The target is a DUF86 domain-containing protein from Bacteroidales.

Target sequence: MTLRILDLLTQIEESCCIIQQRTSGINTYQDFLLSPDGMFILDGVCMKLIFIGESVKNIDKITNHTLLINYPEVPWKDLMGLRDIIVHQYHRIDAEAIFDTLQNDIPNLLATISEIKLILSSQY

Starting nanobody, numbered sequentially along the chain: QLQLVESGGGLVQAGGSLRLSCTASGSFFSAGWFRQGPGKEREFVAVIAYNGISTYYVDSVKGRFTISRDNAKNTLYLQMNSLKSEDTAVYYCAARASIRDHTVYWGKGTRVTVSS

Predicted structure:
Amino acid sequence: MTLRILDLLTQIEESCCIIQQRTSGINTYQDFLLSPDGMFILDGVCMKLIFIGESVKNIDKITNHTLLINYPEVPWKDLMGLRDIIVHQYHRIDAEAIFDTLQNDIPNLLATISEIKLILSSQY
Amino acid sequence: QLQLVESGGGLVQAGGSLRLSCTASGSFFSAGWFRQGPGKEREFVAVIAYNGISTYYVDSVKGRFTISRDNAKNTLYLQMNSLKSEDTAVYYCAARASIRDHTVYWGKGTRVTVSS
């Protein structure tokens, strides 16, 4: 069970790293919209956010809702809802909302994942 | 294998400051600080992600402690300000070598004593 949770946490952590690497040149939400390259980056970010949301749902399910509740600084429900919003509203993606998620939520998620992994790994 | 060496511990008066360093034998992914006070279990203090920006702190040190890293020197830092007697502990550096390795590497610890 712990190894499965660590693997899911690693998937989230890896997705955050890829998002941050690929968006290093995105300084405002308009940078997503000004060129075909920016729009391609936005599509890739949306796909990674979907994977993050699914992985968060899986961790919450596997842990019977007892792990993530201990880390209230991350908006876990909003992240899980973002996956559903992106899937249902793909043709109407709000680039500003996605950019705000990258700026405000991804760094906090990455820090929290790093903490959980250190704590869980330190017990074994 | 990743070797970690802490330094910078010592005796300091309450309200004072101290900077801990942890030098790694190679690059590391995420890293953090733990501490173990007298008669207590080891507890989490702070973590910094690979990006050098994403940080998290236990509530008791928020606003007083700052974790940072210098990847060019393979070094992790903990700046400790406004020290209290309850911060007295052996401080341990912990790091992961890569994203897919679940092994945590530990330093030997450095002692911090805060006198009243």

All structures and binding changes here are computed predictions, not laboratory measurements.

## Mutant 1

The first edit puts tryptophan in place of Arg96 in CDR3, the binder's third recognition loop. The starting design is the incumbent, meaning the best so far, and has no reliable pose from which to read contacts. The variant looks like a worse binder in the prediction. It also lacks a reliable pose, so the cause is unclear.

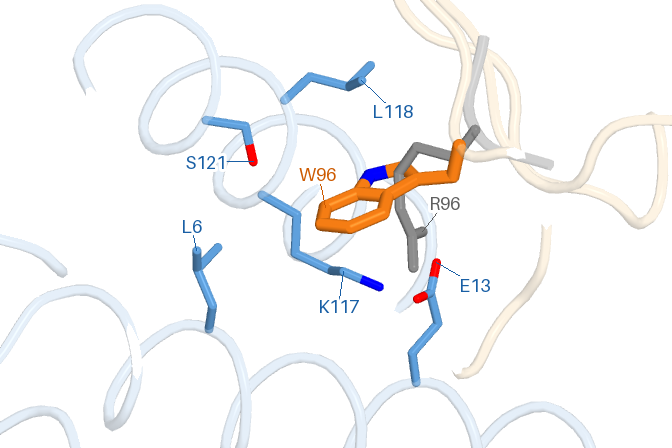
Tryptophan in place of Arg96 near target Glu13 and Lys117, with the old side chain gray, the new one orange and target residues blue. Dashes in these pictures mark polar contacts in a single prediction; some don't hold up in repeat predictions, and the text doesn't count them.

## Mutant 2

Isoleucine goes in place of Ser30, in CDR1. Carrying it, the binder is expected to attach less firmly. Neither version settles on a site, so contacts cannot say why.

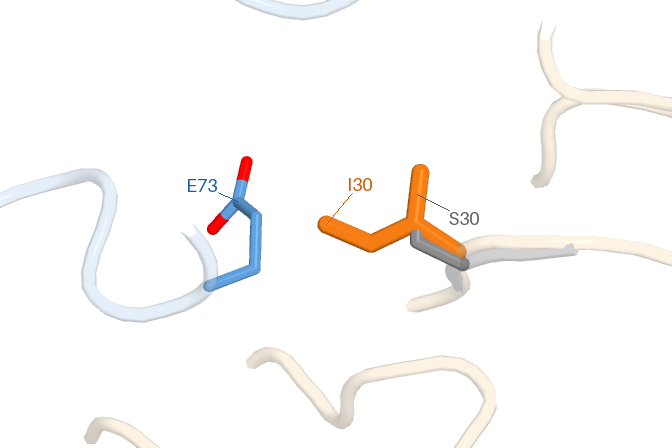
Isoleucine in place of Ser30 with target Glu73, the old binder overlaid on the new pose.

## Mutant 3

Glutamine in place of Tyr50, in CDR2, accompanies tyrosine in place of Ile99, in CDR3. The variant shows poorer predicted binding. Its placement is uncertain, and either edit could be responsible.

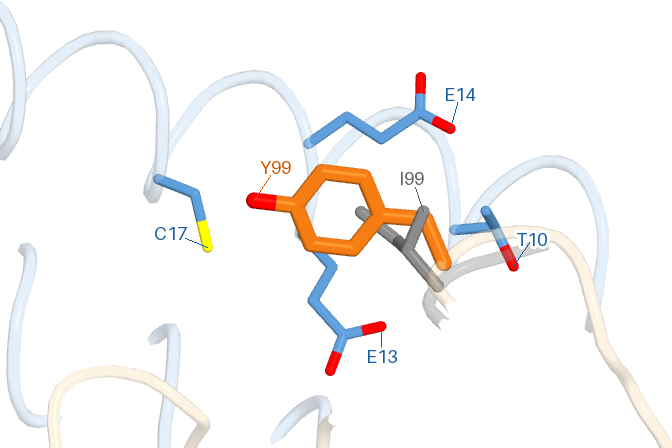
Tyrosine in place of Ile99, with target Thr10, Glu13 and Glu14.

## Mutant 4

CDR3 takes serine in place of Ile99 and arginine in place of His102. Relative to the incumbent, the pair makes the modelled interaction weaker. Losing a hydrophobic side chain and gaining a charge cannot be judged separately here.

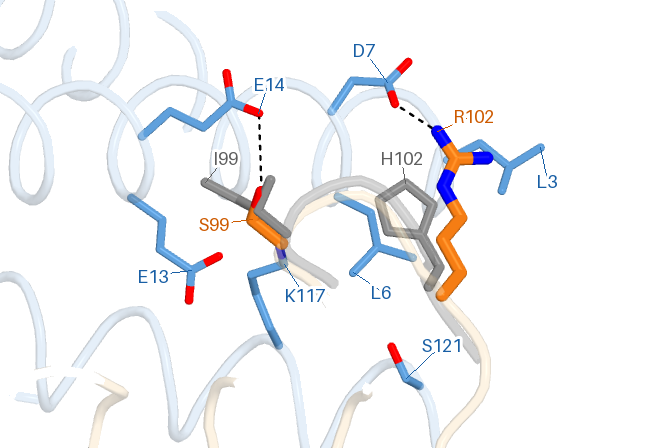
Serine in place of Ile99 and arginine in place of His102, with target Asp7 and Glu14.

## Mutant 5

Leucine goes in place of Ser30. The computed result is weaker binding, again without a trustworthy pose. As with isoleucine, hydrophobic bulk may suit this position poorly.

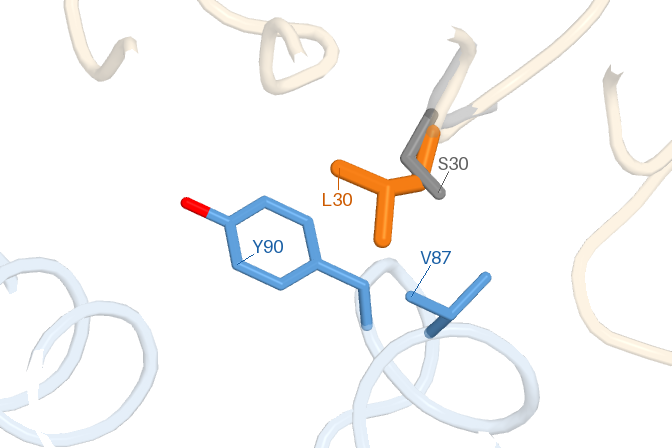
Leucine in place of Ser30 with target Val87 and Tyr90, the old binder overlaid on the new pose.

## Mutant 6

Glutamine in place of Ser30 comes with glycine in place of Ile99. With these on the binder, predicted binding is down. Glycine may loosen CDR3, but no dependable structure supports that guess.

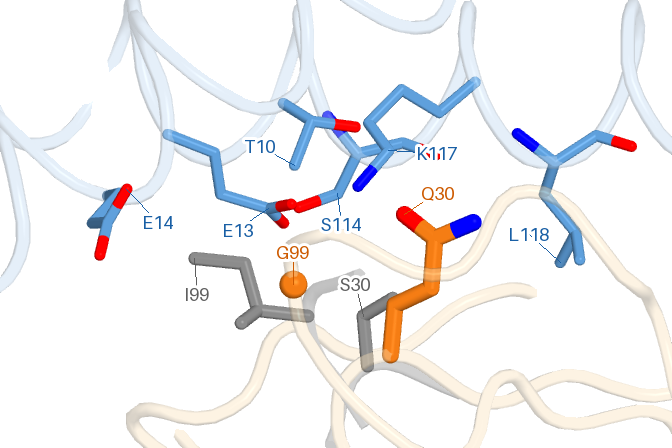
Glutamine in place of Ser30 and glycine in place of Ile99, with target Glu13, Glu14 and Ser114.

## Mutant 7

CDR3 receives leucine in place of Ile99 and isoleucine in place of Thr103. In the model, this variant looks like a better binder, and both edits pass into the new incumbent.

A credible pose now appears against the target's helices. Binder Leu99 rests on target Thr10, Glu13 and Glu14, with a backbone hydrogen bond to Lys117. Binder Ile103 makes no consistent contact, so any contribution from it is probably indirect.

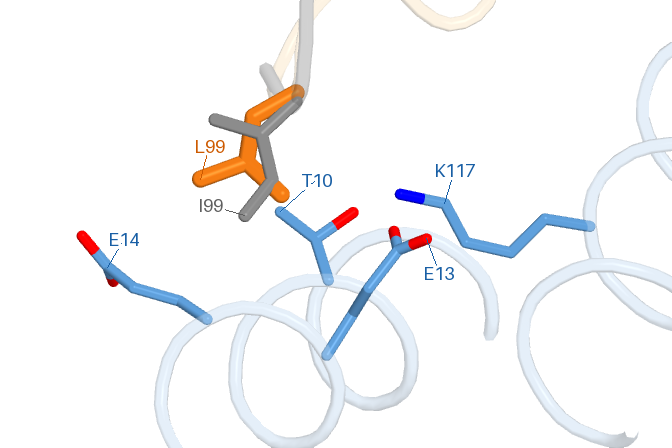
Leucine in place of Ile99, with target Thr10, Glu13, Glu14 and Lys117.

## Mutant 8

Leucine goes in place of Arg96. The arginine forms a salt bridge with target Glu13 and lies against Lys117 and Leu118, despite sharing the lysine's positive charge. Carrying leucine, the binder is predicted to attach far less firmly. The pose becomes uncertain, suggesting that the salt bridge outweighs any repulsion.

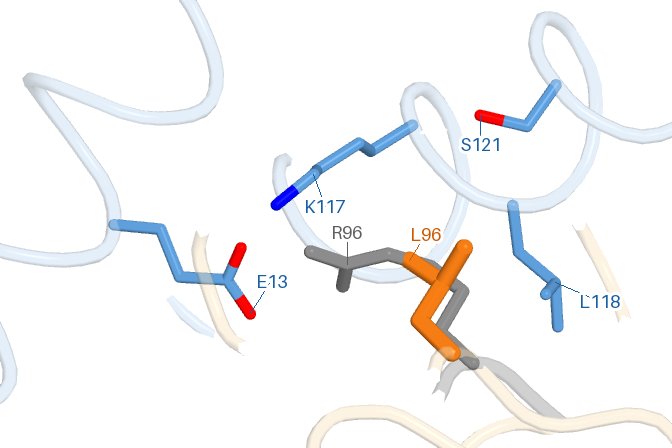
Leucine in place of Arg96, with target Glu13, Lys117 and Leu118.

## Mutant 9

The edit is serine in place of Asn51, a CDR2 residue that hydrogen-bonds to target Gln20. The variant shows much poorer computed binding and has no clear pose. Serine can form hydrogen bonds too, but may be too short to make this one.

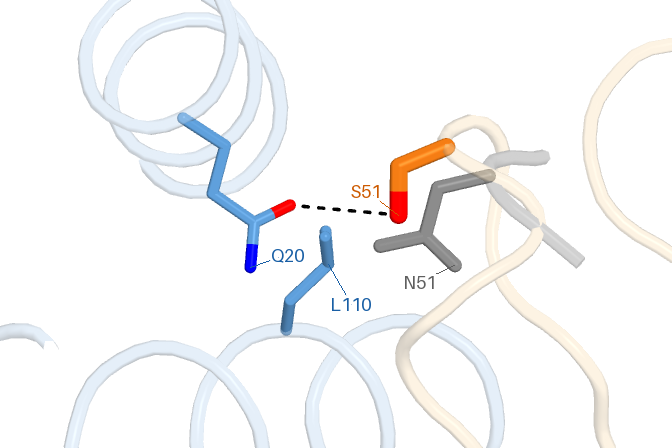
Serine in place of Asn51, with target Gln20 and Leu110.

## Mutant 10

Isoleucine returns in place of Leu99, which touches target Thr10, Glu13, Glu14 and Lys117. Relative to the incumbent, this makes the predicted interaction weaker.

Isoleucine keeps the other contacts but misses Thr10, so leucine, branching farther from the backbone, probably fits better. This mutant differs from the start only by Ile103 and still holds a pose, hinting that Ile103 helps as well.

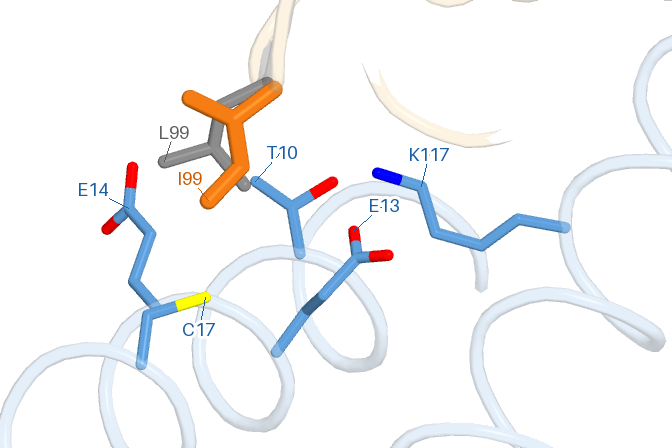
Isoleucine in place of Leu99, with target Thr10, Glu13 and Glu14.

## Mutant 11

Tryptophan goes in place of Tyr56, at the edge of CDR2, and glutamate in place of Arg96. The tyrosine leans on target Glu73 and Glu115, while the arginine pairs with Glu13. The calculation gives far weaker binding and no settled pose. Glutamate probably repels Glu13, though the tryptophan's share is unknown.

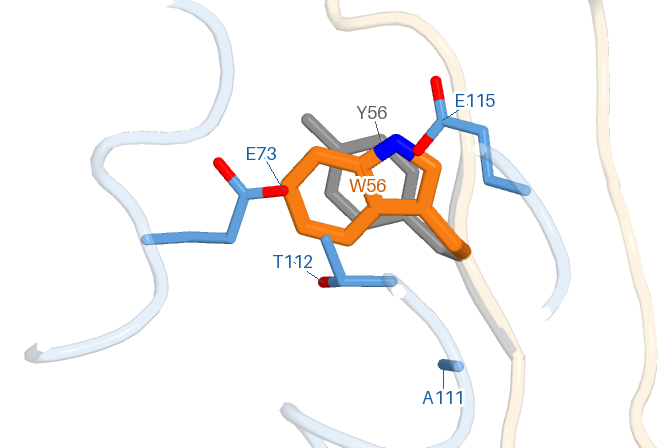
Tryptophan in place of Tyr56 with target Glu73 and Glu115, the variant overlaid on the earlier pose.

## Mutant 12

Arginine goes in place of Asn51, the partner of target Gln20. With this edit, modelled binding falls sharply and the pose is no longer dependable. A long, positive side chain may be hard to accommodate where a compact amide fits.

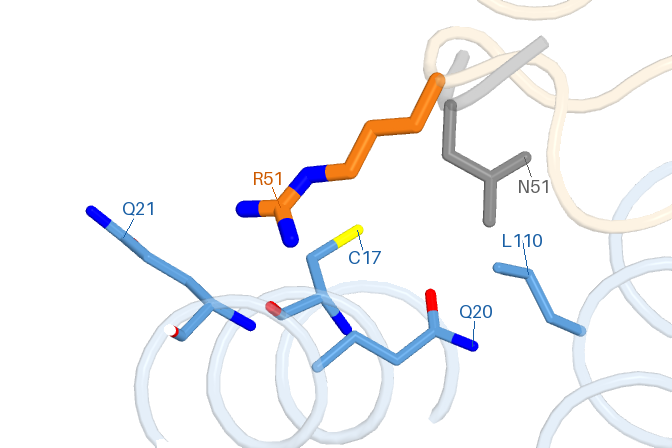
Arginine in place of Asn51 with target Gln20 and Gln21, the variant overlaid on the earlier pose.

## Mutant 13

Methionine in place of Ser30 joins valine in place of Ala49. The serine grazes target Glu13 and Ser114, and the alanine, in CDR2, sits against Leu110. The variant looks like a much worse binder in the prediction, with no definite placement. Both edits add bulk, so crowding at either site is plausible.

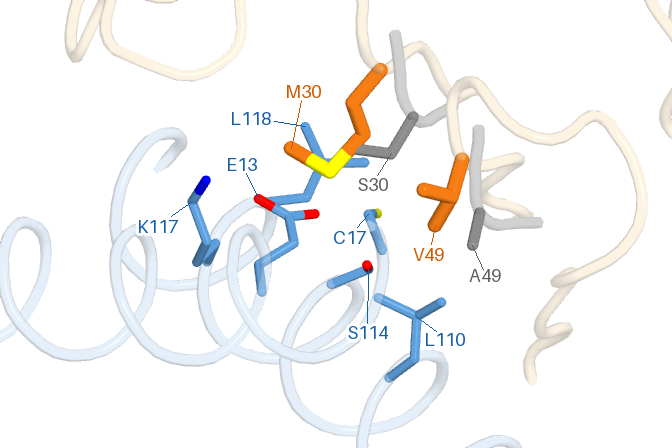
Methionine in place of Ser30 and valine in place of Ala49, with target Glu13, Leu110 and Ser114.

## Mutant 14

Isoleucine goes in place of Tyr50, which covers target Cys17 and Leu110, and histidine in place of Leu99, which rests on target Thr10, Glu13 and Glu14. Carrying both, the binder is expected to attach far less firmly. It cannot be placed reliably, and disturbed packing at either patch could be the reason.

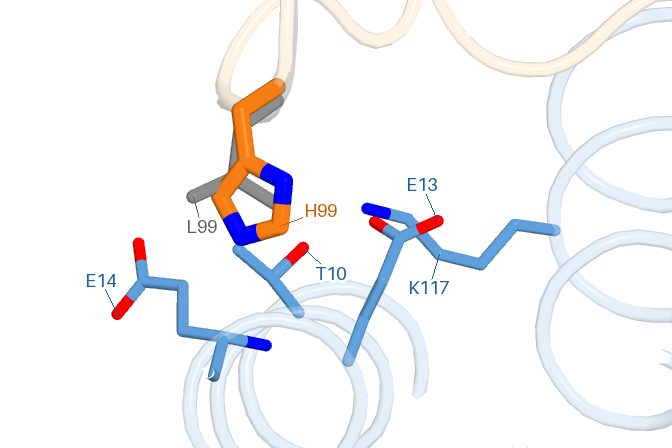
Histidine in place of Leu99, with target Thr10, Glu13 and Glu14.

## Mutant 15

Aspartate goes in place of Arg96, the salt-bridge partner of target Glu13. The variant shows far poorer predicted binding and loses its defined pose. An acid might suit target Lys117, but losing the bridge and facing Glu13 with like charge probably costs more.

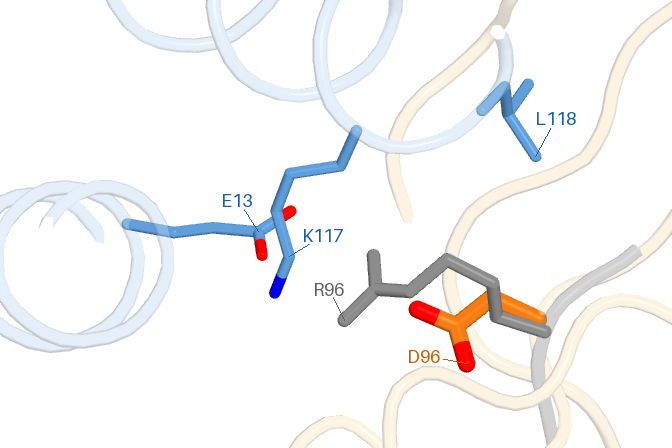
Aspartate in place of Arg96 with target Glu13 and Lys117, the variant overlaid on the earlier pose.

## Mutant 16

Aspartate goes in place of Asn51, the hydrogen-bond partner of target Gln20. Relative to the incumbent, it makes the computed interaction much stronger, and the edit is kept.

Asp51 bonds to the same Gln20, so the contacts alone do not explain the gain. Unlike serine or arginine, aspartate preserves asparagine's shape, and its charge may make it a better hydrogen-bond acceptor.

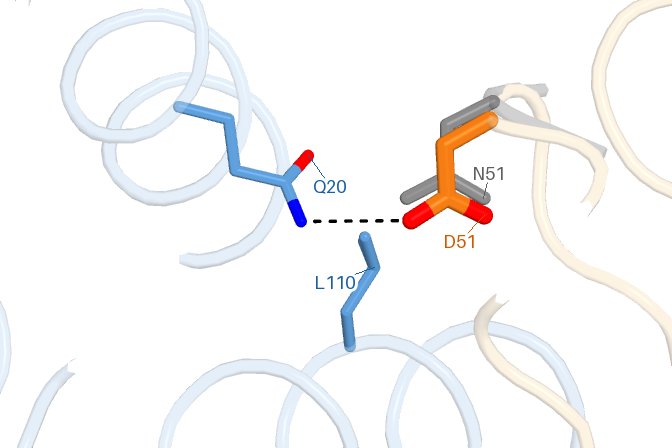
Aspartate in place of Asn51, with target Gln20 and Leu110.

## Mutant 17

Phenylalanine goes in place of Arg96, which meets target Glu13, Lys117 and Leu118. Computed binding is far weaker.

The ring lies against target Lys117, Leu118 and Ser121, but the salt bridge is gone. Binder Tyr50 also loses its contacts with target Cys17, Gln20 and Leu110, suggesting that the arginine helps position the whole binder.

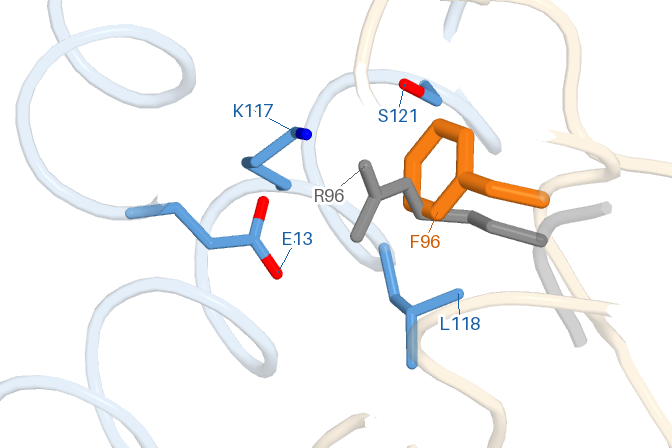
Phenylalanine in place of Arg96, with target Glu13, Lys117, Leu118 and Ser121.

## Mutant 18

Asparagine goes in place of Tyr56, which leans on target Glu73 and Glu115. With this on the binder, predicted binding is up by a wide margin, and the mutant becomes the incumbent.

Asn56 hydrogen-bonds to target Glu115. A small amide donor probably suits this acidic patch better than a bulky ring.

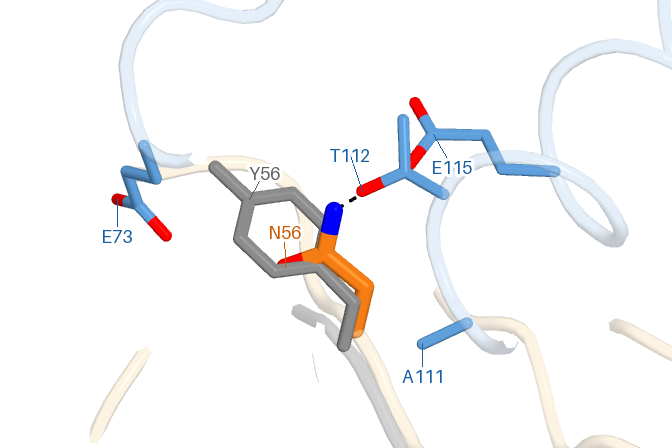
Asparagine in place of Tyr56, with target Glu73 and Glu115.

## Mutant 19

Aspartate goes in place of Asn56 and leucine in place of Arg96, changing the partners of target Glu115 and Glu13. The modelled variant looks like a far worse binder.

It adopts a different pose, with Asp56 salt-bridged to target Lys77 and Leu96 only brushing target Thr66 and Asn70. Repulsion from Glu115 may contribute, but Leu96 is already very costly alone in mutant 8.

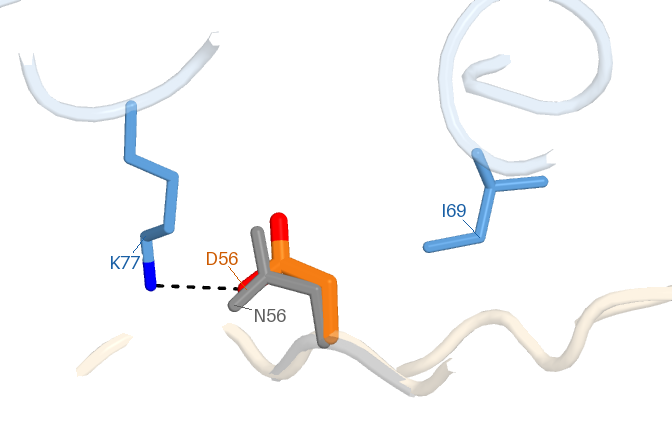
Aspartate in place of Asn56 with target Ile69 and Lys77, the old binder overlaid on the new pose.

## What the predictions favor

The best design is mutant 18, carrying Asp51, Asn56, Leu99 and Ile103. Its interface is modelled with confidence, and it is predicted to bind far better than the start.

Final sequence: QLQLVESGGGLVQAGGSLRLSCTASGSFFSAGWFRQGPGKEREFVAVIAYDGISTNYVDSVKGRFTISRDNAKNTLYLQMNSLKSEDTAVYYCAARASLRDHIVYWGKGTRVTVSS

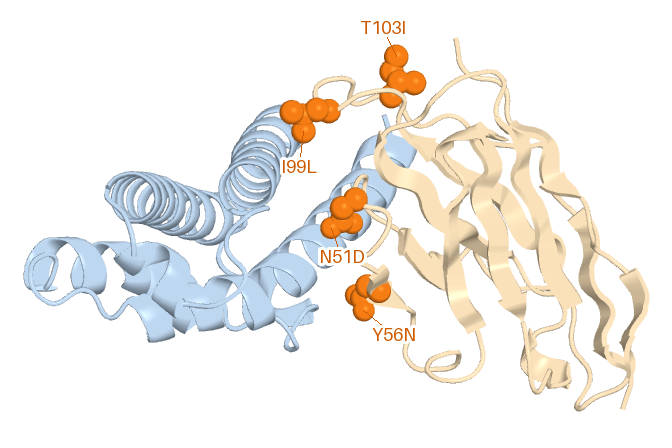
The final complex, with the target pale blue, the binder pale orange and side chains that differ from the start as orange spheres.

The predictions favor a binder that meets the target's acidic residues with positive charges and hydrogen-bond donors. Binder Arg96 pairs with target Glu13, and Asn56 bonds to target Glu115. Binder Arg100 and Lys62, neither tested, bridge to target Glu14 and Glu73 respectively.

Shape appears to matter too. The favored choices are leucine at 99 to reach target Thr10, and aspartate at 51 facing target Gln20. Binder Ala49 and Tyr50 cover target Leu110, while binder Phe34, Phe44, Val47 and Val104 supply hydrophobic contact around target Leu118 and Ile119. Binder Ile103 may help indirectly.

The predictions argue against hydrophobic or acidic replacements for Arg96, serine or arginine at 51 and, more tentatively, larger side chains at 30.